Q: What is the target, and where does the binder sit on it?

A: It is a bacterial RelE/ParE family toxin from a type II toxin-antitoxin system. The site spans its N-terminus, an acidic helix, the largely hydrophobic loop after that helix, and the end of a strand.

Q: The target sequence is: MEVLILKVQFFKSETGVEPVRKWLKDELSAEDRKTIGEDIKTLQEGFPIGMPLVRSLGDGLWELRSAISGKRITRILFCHDDDKLLLLHGFIKKRQATPKKEINIAAKRRQVASN

The starting antibody Fv is: VH: QVQLQQSDAELVKPGASVKISCKASGYSFNYFQMHWVKQKPEQGLEWIGYILPKNGDAKYNEKFKGKATLTADKSSSTAYMQLNSLTSEDSAVYFCKMNTFSYWGQGTTLTVSS VL: DIVMTQSQKFMSTSLGNRVSVTCKASQNVGKRFAWFQQKPGQSPKTLIYSASYRDSGVPDRFTGSGSGTDFTLTINNVQSEDLAEYFCQQSRYVPLTFGGGTKLEIK

This is the structural model for those sequences.
């Protein structure tokens, strides 16, 4: 029986779309999804975690940084609420700093989920 | 900064019970598993179990069912492990640990001696 | 129960050398695997989690590799403060299990 402490929940929009789940399926290879899946299990097992795997963005937002094929790093922005990790927004970043646009998307989704 | 402060060493007689404490600070105690590990010098490390303080759910290694009881006090952010019917085989250092690979307490030495 | 085997109980080396500590799991644990360092008289400290991620404050001369059943902790440029016992742990399945340990001595 596997040891998984925290539950993972994908953010779901009011229309029923789960953007992180869709992004994982549509934009990433099966190999890269497996890598990200293992990193999500690491979060479920040991959050809070520090760099290089996880960075705090402040205000209760966090960034999971998964190293995938082609020397790329994916970002999944998430928050921790009670016994859950809520996955808010996923993207592949070409630059070091996380753009404010991506942070704003995650923050907005978090607010919607808390209502 | 996460800190796990364990209670002092215990010297107890066979047949007694002992309750070891682990006071947590620097994180949201309720929402993360507290694990317990036994260490004997020549026998290495053994996982005892964990408790999730939020709801008191505990999972035990079968070897320690009936021996160990895990509890948590949310108001004091303190996890407890009670060991019953002590024998010399229970003499060891006991650690609390946050989750499976995170912060370790400093250890509590238990000596069971007639 | 998953048996974690560290085949070398003792290792001896000199300052500046490279050493490798191995650990074998009796079945596939994926990357649900960690390395701990325990110096004499101290509690264990986490070195590596998820097979290859260094914990905060761990020098980059410590590297973890492997997945599934075969895992390696490599210590480059061994320093005197690396005198310790090194334990592996799997965390994929209950009960969590540890390797028997490898004691590293510095000549």
């Amino acid at each position: 029986m596997e040891v998984l402490i925290l539950k993972v929940q994908f953010f779901k929009s009011e229309t029923g779309v789960e953007p992180v789940r869709k992004w994982l399926k549509d934009e990433l290879s099966a190999e890269d999804r497996k890598t990200i899946g293992e990193d999500i299990k690491t979060l479920q097992e040991g959050f809070p975690i520090g760099m290089p795997l996880v960075r705090s963005l402040g205000d209760g937002l966090w960034e999971l940084r998964s190293a995938i094929s082609g020397k790329r790093i994916t970002r999944i922005l998430f928050c921790h609420d009670d016994d859950k990790l809520l996955l808010l927004h996923g993207f592949i970043k070409k630059r070091q700093a996380t753009p404010k646009k991506e942070i704003n998307i995650a923050a907005k989704r978090r607010q919607v989920a808390s209502n | 900064q996460v800190q796990l402060q364990q209670s002092d060493a215990e010297l107890v007689k066979p047949g007694a019970s002992v309750k070891i404490s682990c006071k947590a600070s620097g994180y949201s105690f309720n929402y993360f598993q507290m694990h317990w590990v036994k260490q004997k010098p020549e026998q290495g490390l053994e996982w005892i179990g964990y408790i999730l303080p939020k709801n008191g759910d505990a999972k035990y290694n079968e070897k320690f069912k009936g021996k160990a009881t895990l509890t948590a006090d949310k108001s004091s952010s303190t996890a407890y492990m009670q060991l019953n019917s002590l024998t010399s085989e229970d003499s060891a250092v006991y650690f609390c640990k946050m989750n499976t690979f995170s912060y370790w307490g400093q250890g509590t030495t238990l000596t069971v001696s007639s | 129960d998953i048996v974690m085997t560290q085949s070398q109980k003792f290792m001896s080396t000199s300052l500046g050398n490279r050493v490798s500590v191995t650990c074998k799991a009796s079945q596939n644990v994926g990357k649900r695997f960690a390395w701990f360092q325990q110096k004499p008289g101290q509690s264990p400290k986490t070195l590596i989690y998820s097979a290859s991620y260094r914990d905060s404050g761990v020098p980059d001369r410590f590297t973890g590799s492997g997945s599934g059943t075969d895992f390696t902790l490599t210590i480059n440029n061994v320093q005197s403060e690396d005198l310790a016992e090194y334990f592996c742990q799997q965390s994929r399945y209950v009960p969590l299990t540890f390797g028997g340990g490898t004691k590293l001595e510095i000549k």

How should I read the outcomes?

A: All structures and shifts in binding come from computation, not measurement. Antibody residues are marked heavy or light, and unmarked residues are the target's. Numbering runs sequentially along each chain. Each mutant is compared with the parent sequence, the best design so far.

Q: What does heavy Q33F do in CDR-H1?

A: It is predicted to diminish binding sharply. The glutamine rests against I5, whereas the mutant cannot be placed reliably on the target. A rigid ring may not fit where a flexible amide does.

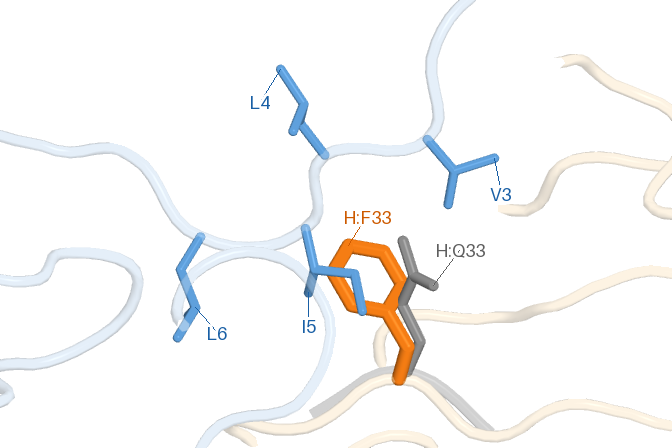
Heavy Q33F near V3, L4, I5 and L6, with the old side chain gray, the new one orange and target residues blue. In every panel, a dashed line is a polar contact in that particular model; some don't hold up in repeat predictions, and the text doesn't count them.

Q: What about heavy K54Y in CDR-H2 with light R32E in CDR-L1?

A: The predicted effect is negative. Heavy K54 only grazes D82, but light R32 forms salt bridges with E38 and E45 and a hydrogen bond with T42. The mutant's placement is uncertain. A glutamate facing this acidic helix is plausibly repelled, though either mutation could contribute.

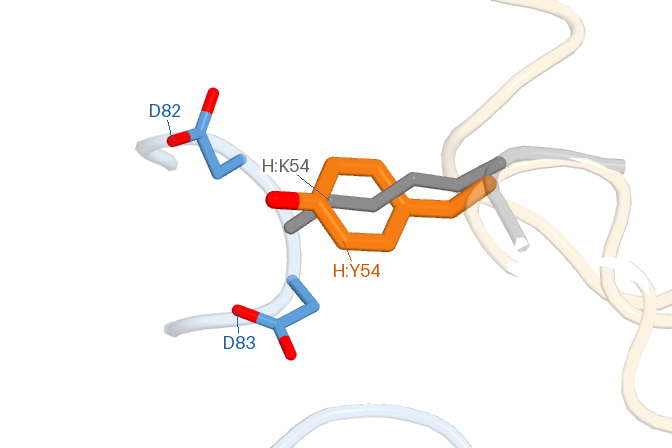
Heavy K54Y beside target D82 and D83.

Q: And heavy N99P in CDR-H3 with light Y49L in the framework?

A: This is a far poorer predicted binder, with no dependable bound model. Heavy N99 contacts I5 and G46 and hydrogen-bonds to the F47 backbone, while light Y49 lies against T42 and I49. Proline cannot donate a hydrogen bond and may reshape the loop, and leucine offers less surface than tyrosine.

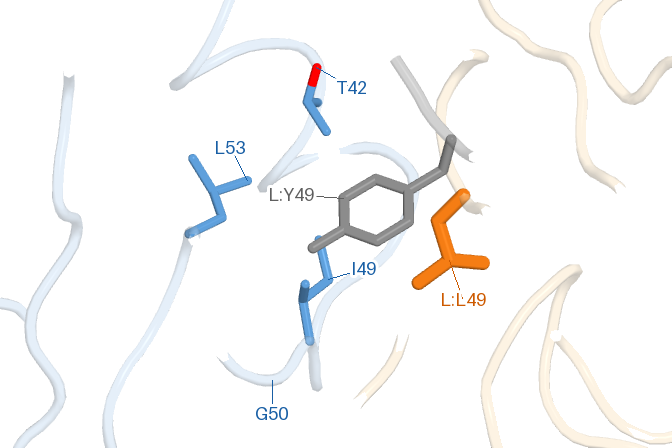
Light Y49L with target T42, I49, G50 and L53.

Q: How does heavy F101T, in CDR-H3, fare with light Y49S?

A: The pair is computed to be strongly unfavorable. Heavy F101 covers T42, E45 and G46 at the helix end, and light Y49 extends that cover to I49. Two small polar residues probably leave this surface bare, although the mutant's contacts are unresolved.

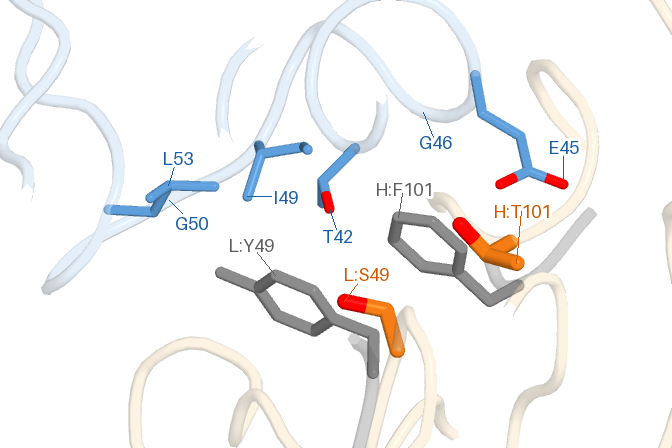
Heavy F101T and light Y49S near target T42, E45, G46 and I49.

Q: What if heavy F101D is combined with light Y53S in CDR-L2?

A: That is predicted to impair binding severely, and no clear arrangement emerges. Besides the phenylalanine, it removes a tyrosine that hydrogen-bonds to D39 and leans on L53. The aspartate may also bring an unwelcome negative charge close to E45.

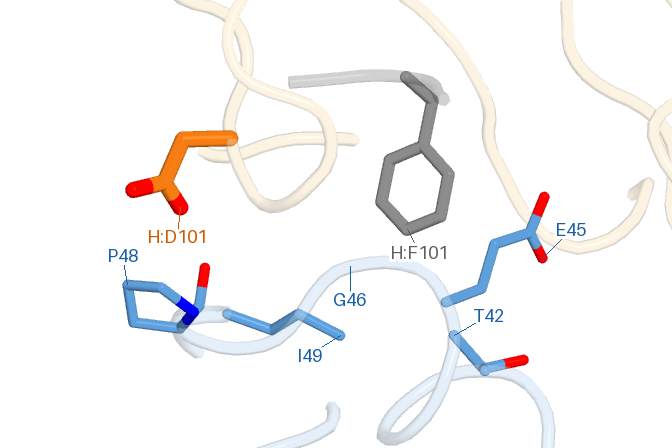
Heavy F101D among target T42, E45, G46, P48 and I49.

Q: What happens with light S91Q and light Y93L in CDR-L3?

A: The predicted effect is strongly negative. The serine hydrogen-bonds to E45, and the tyrosine lies along M1 and E2. The new contacts are uncertain, but glutamine may be too long for the serine's bond, and leucine may cover the N-terminus less well.

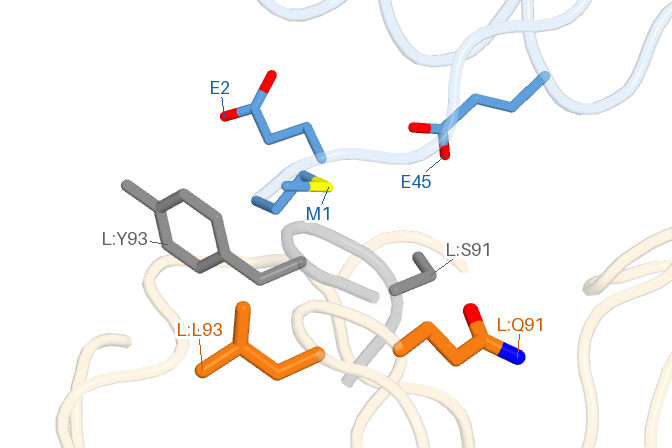
Light S91Q and light Y93L with target M1, E2 and E45.

Q: What of heavy T100K in CDR-H3 with light K31L in CDR-L1?

A: They are predicted to diminish binding greatly, leaving no reliable complex. Heavy T100 just brushes V3 and E45, as light K31 does E38, so the old contacts hardly explain the size of the effect. Perhaps lysine lacks room in this short loop.

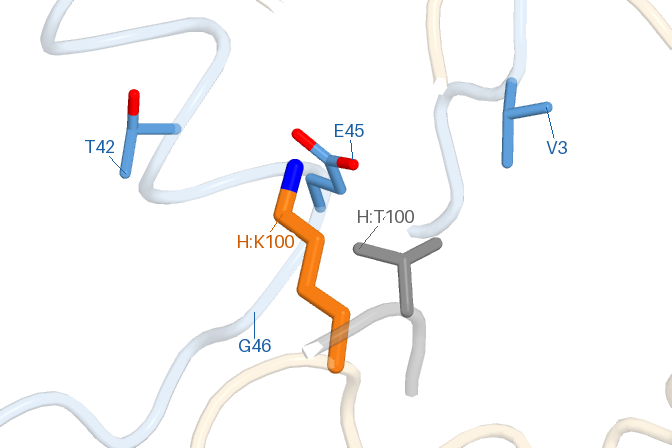
Heavy T100K near target V3, T42, E45 and G46.

Q: And light L96F alone, in CDR-L3?

A: It gives a much poorer predicted binder. The leucine sits against V3, while the mutant has no convincing placement. Both side chains are hydrophobic, so size or shape is the likely problem.

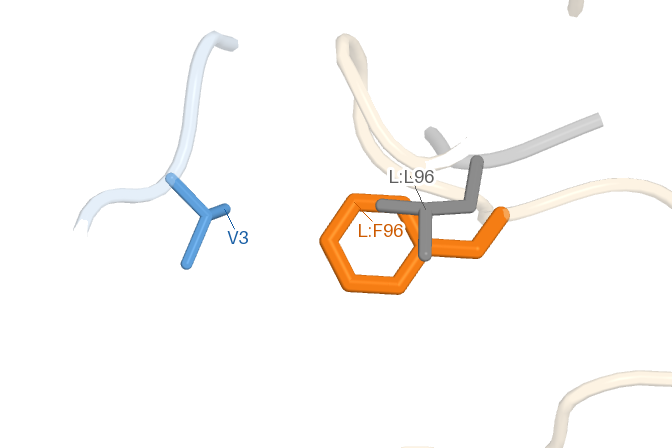
Light L96F beside target V3.

Q: How do heavy S28A and heavy Y31F fare in CDR-H1?

A: They are predicted to improve binding, and this mutant replaces the starting design as the parent sequence. Heavy position 28 has no lasting target contact with either residue, and both rings at heavy position 31 rest on H80 and D82. The hydroxyl therefore seems dispensable, but the contacts neither explain the gain nor assign it to one mutation.

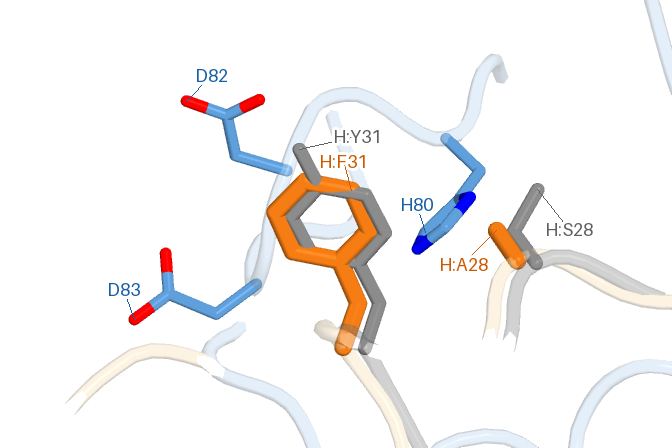
Heavy S28A and heavy Y31F with target H80, D82 and D83.

Q: What does heavy T100I do alongside light Y49L?

A: The combination is computed to be highly unfavorable. In the new parent sequence, heavy T100 touches E45 and hydrogen-bonds to it, a bond isoleucine's side chain cannot make. The ring over T42 and I49 goes too. Either loss could explain why the mutant finds no settled position.

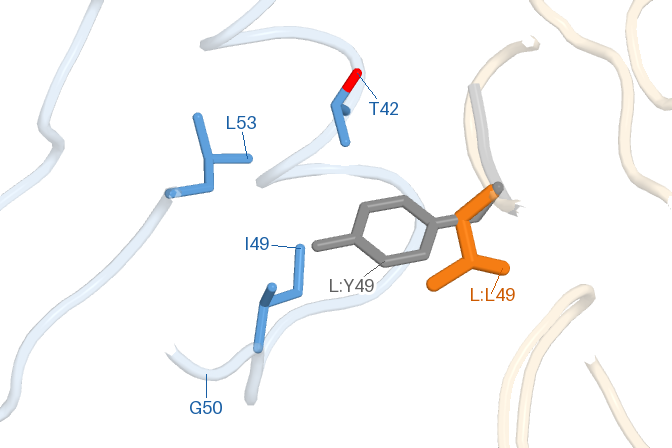
Light Y49L near target T42, I49, G50 and L53.

Q: And heavy F101M with light S91L?

A: These are predicted to impair binding greatly, with no trustworthy model of the new contacts. The phenylalanine lies over E45 and G46, and the serine hydrogen-bonds to E45. Methionine is hydrophobic but lacks a flat face, while leucine may crowd the carboxylate without offering it a polar partner.

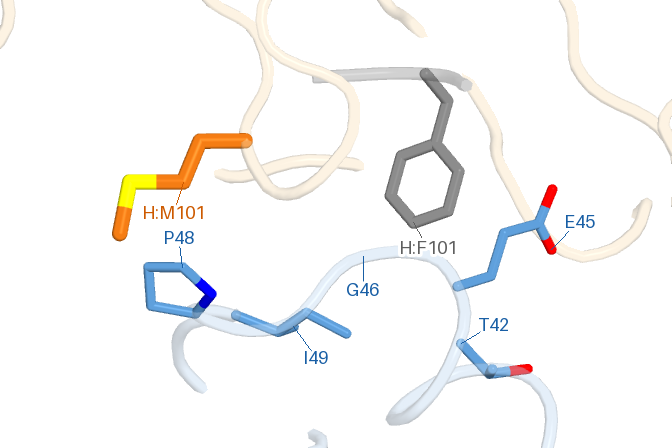
Heavy F101M with target T42, E45, G46, P48 and I49.

Q: What about heavy S102T in CDR-H3?

A: It is predicted to boost binding and joins the parent sequence. Serine scarcely reaches G46, whereas threonine hydrogen-bonds to its backbone, perhaps because branching steadies the hydroxyl. Elsewhere, light K31 takes over the E38 salt bridge from light R32, which leaves K41 and settles against E45. Heavy K54 loses a salt bridge with D83.

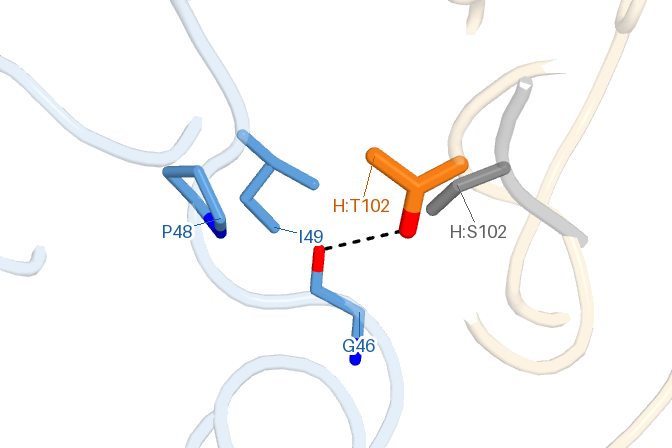
Heavy S102T beside target G46, P48 and I49.

Q: What follows from heavy F32Q and heavy Q33P in CDR-H1?

A: The result is a far poorer predicted binder. Heavy F32 nestles among L6, F47, P48 and H80, and glutamine trades that packing for a hydrogen bond to the F47 backbone. Heavy Q33 bonds to the L4 backbone in this parent sequence, but proline merely skims L4. The new bond apparently cannot offset these combined losses.

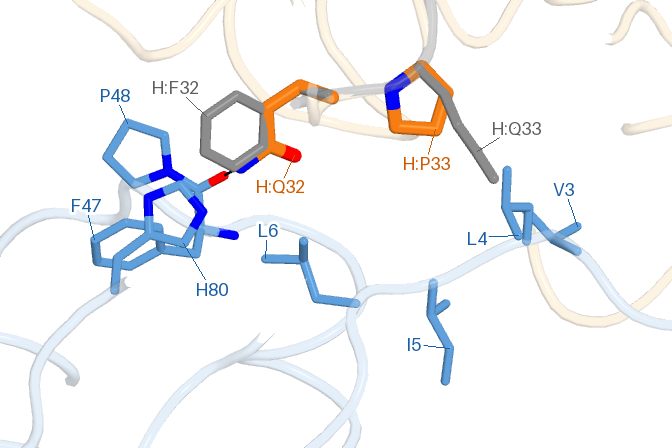
Heavy F32Q and heavy Q33P with target L4, L6, F47, P48 and H80.

Q: How about light K31R in CDR-L1 with light D55N in CDR-L2?

A: The predicted effect is positive, and both enter the parent sequence. The contacts do not explain it: the lysine's salt bridge with E38 fades to a glancing touch with arginine, and light position 55 has no consistent contact before or after. Removing a negative charge might help against an acidic site, but neither mutation is assessed alone.

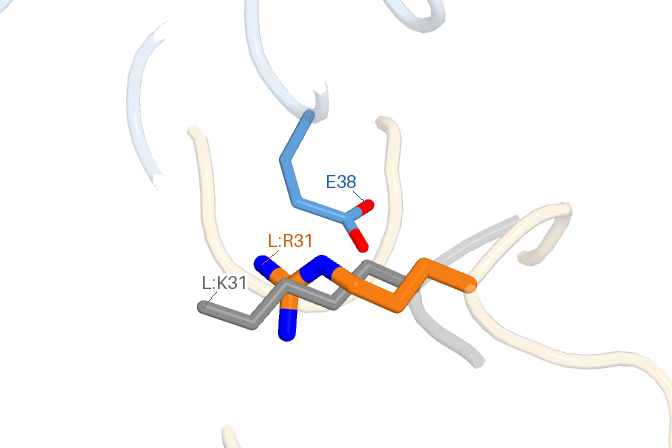
Light K31R beside target E38.

Q: What do heavy F101R and heavy T102Y do?

A: They are computed to be very unfavorable, and the bound arrangement becomes uncertain. Heavy F101 here covers E45, G46 and I49, while heavy T102 bonds to the G46 backbone. Arginine may suit that packing role poorly despite the nearby acid, and tyrosine probably carries its hydroxyl too far out for the same bond.

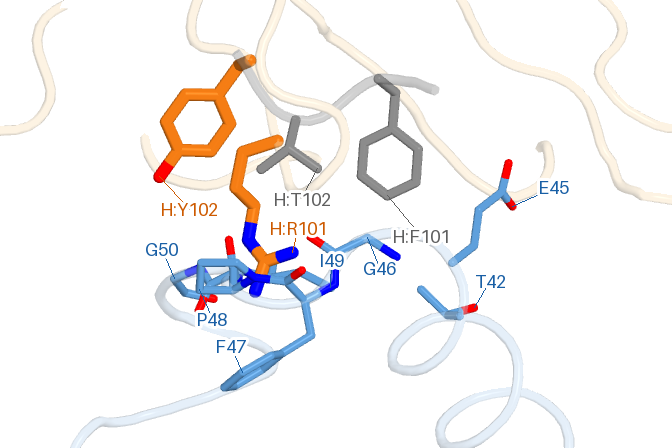
Heavy F101R and heavy T102Y near target E45, G46, P48 and I49.

Q: And heavy Y50R in CDR-H2 with heavy F101Y?

A: This pair is predicted to diminish binding steeply. Heavy Y50 brushes V3 and L4, whereas arginine holds no stable contact. Heavy Y101 keeps E45 and G46 but loses I49. Heavy T100 shifts its bond to the E45 backbone, light Y53 stops packing against D39, and light S56 loses its bond to the M51 backbone. The interface seems broadly disturbed, and either mutation could be responsible.

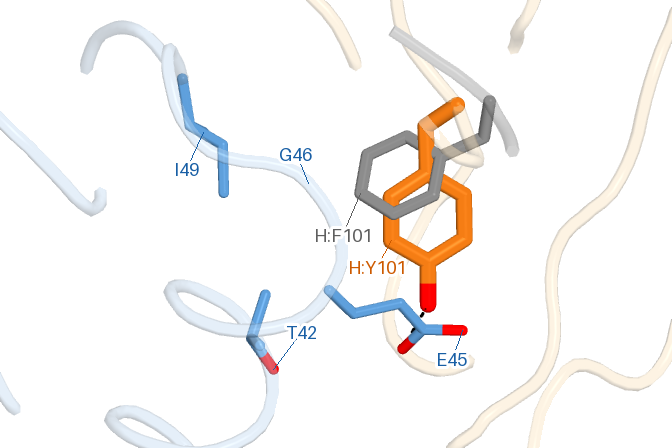
Heavy F101Y with target T42, E45, G46 and I49.

Q: Which design comes out best overall?

A: The one carrying heavy S28A, Y31F and S102T with light K31R and D55N. It is a far better predicted binder than the start, with a confidently modelled interface.

Its sequence is: VH: QVQLQQSDAELVKPGASVKISCKASGYAFNFFQMHWVKQKPEQGLEWIGYILPKNGDAKYNEKFKGKATLTADKSSSTAYMQLNSLTSEDSAVYFCKMNTFTYWGQGTTLTVSS VL: DIVMTQSQKFMSTSLGNRVSVTCKASQNVGRRFAWFQQKPGQSPKTLIYSASYRNSGVPDRFTGSGSGTDFTLTINNVQSEDLAEYFCQQSRYVPLTFGGGTKLEIK

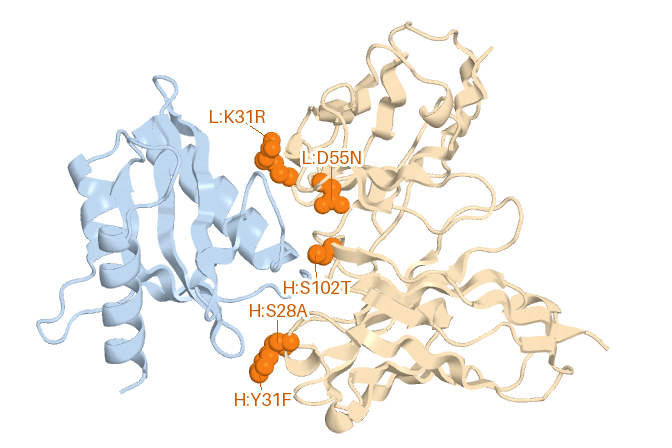
The whole final complex, with the target pale blue, the binder pale orange and side chains that differ from the start as orange spheres.

Q: What does this target want from a binder?

A: The predictions favor aromatic cover across the helix end, loop and strand: heavy F31 on H80 and D82, heavy F32 on F47, P48 and H80, heavy F101 on E45, G46 and I49, light Y49 on T42 and I49, and light Y53 on D39 and L53.

They also favor compact polar residues, with heavy N99 and T102 bonding to the backbone around G46, and heavy T100 and light S91 bonding to E45. Positive charges meet the acids, light R32 at E45 and heavy K54 at D82. Along the N-terminus, heavy Q33 and the backbones of light R92 and V94 hydrogen-bond to the target's main chain.

Single mutations give the clearest guidance: prefer threonine to serine at heavy 102, and avoid phenylalanine at heavy 33 and light 96. Paired mutations argue, less specifically, against stripping the aromatic rings, replacing small hydrogen-bonding residues with bulky ones, putting proline in the contact loops, or facing the acidic helix with negative charge.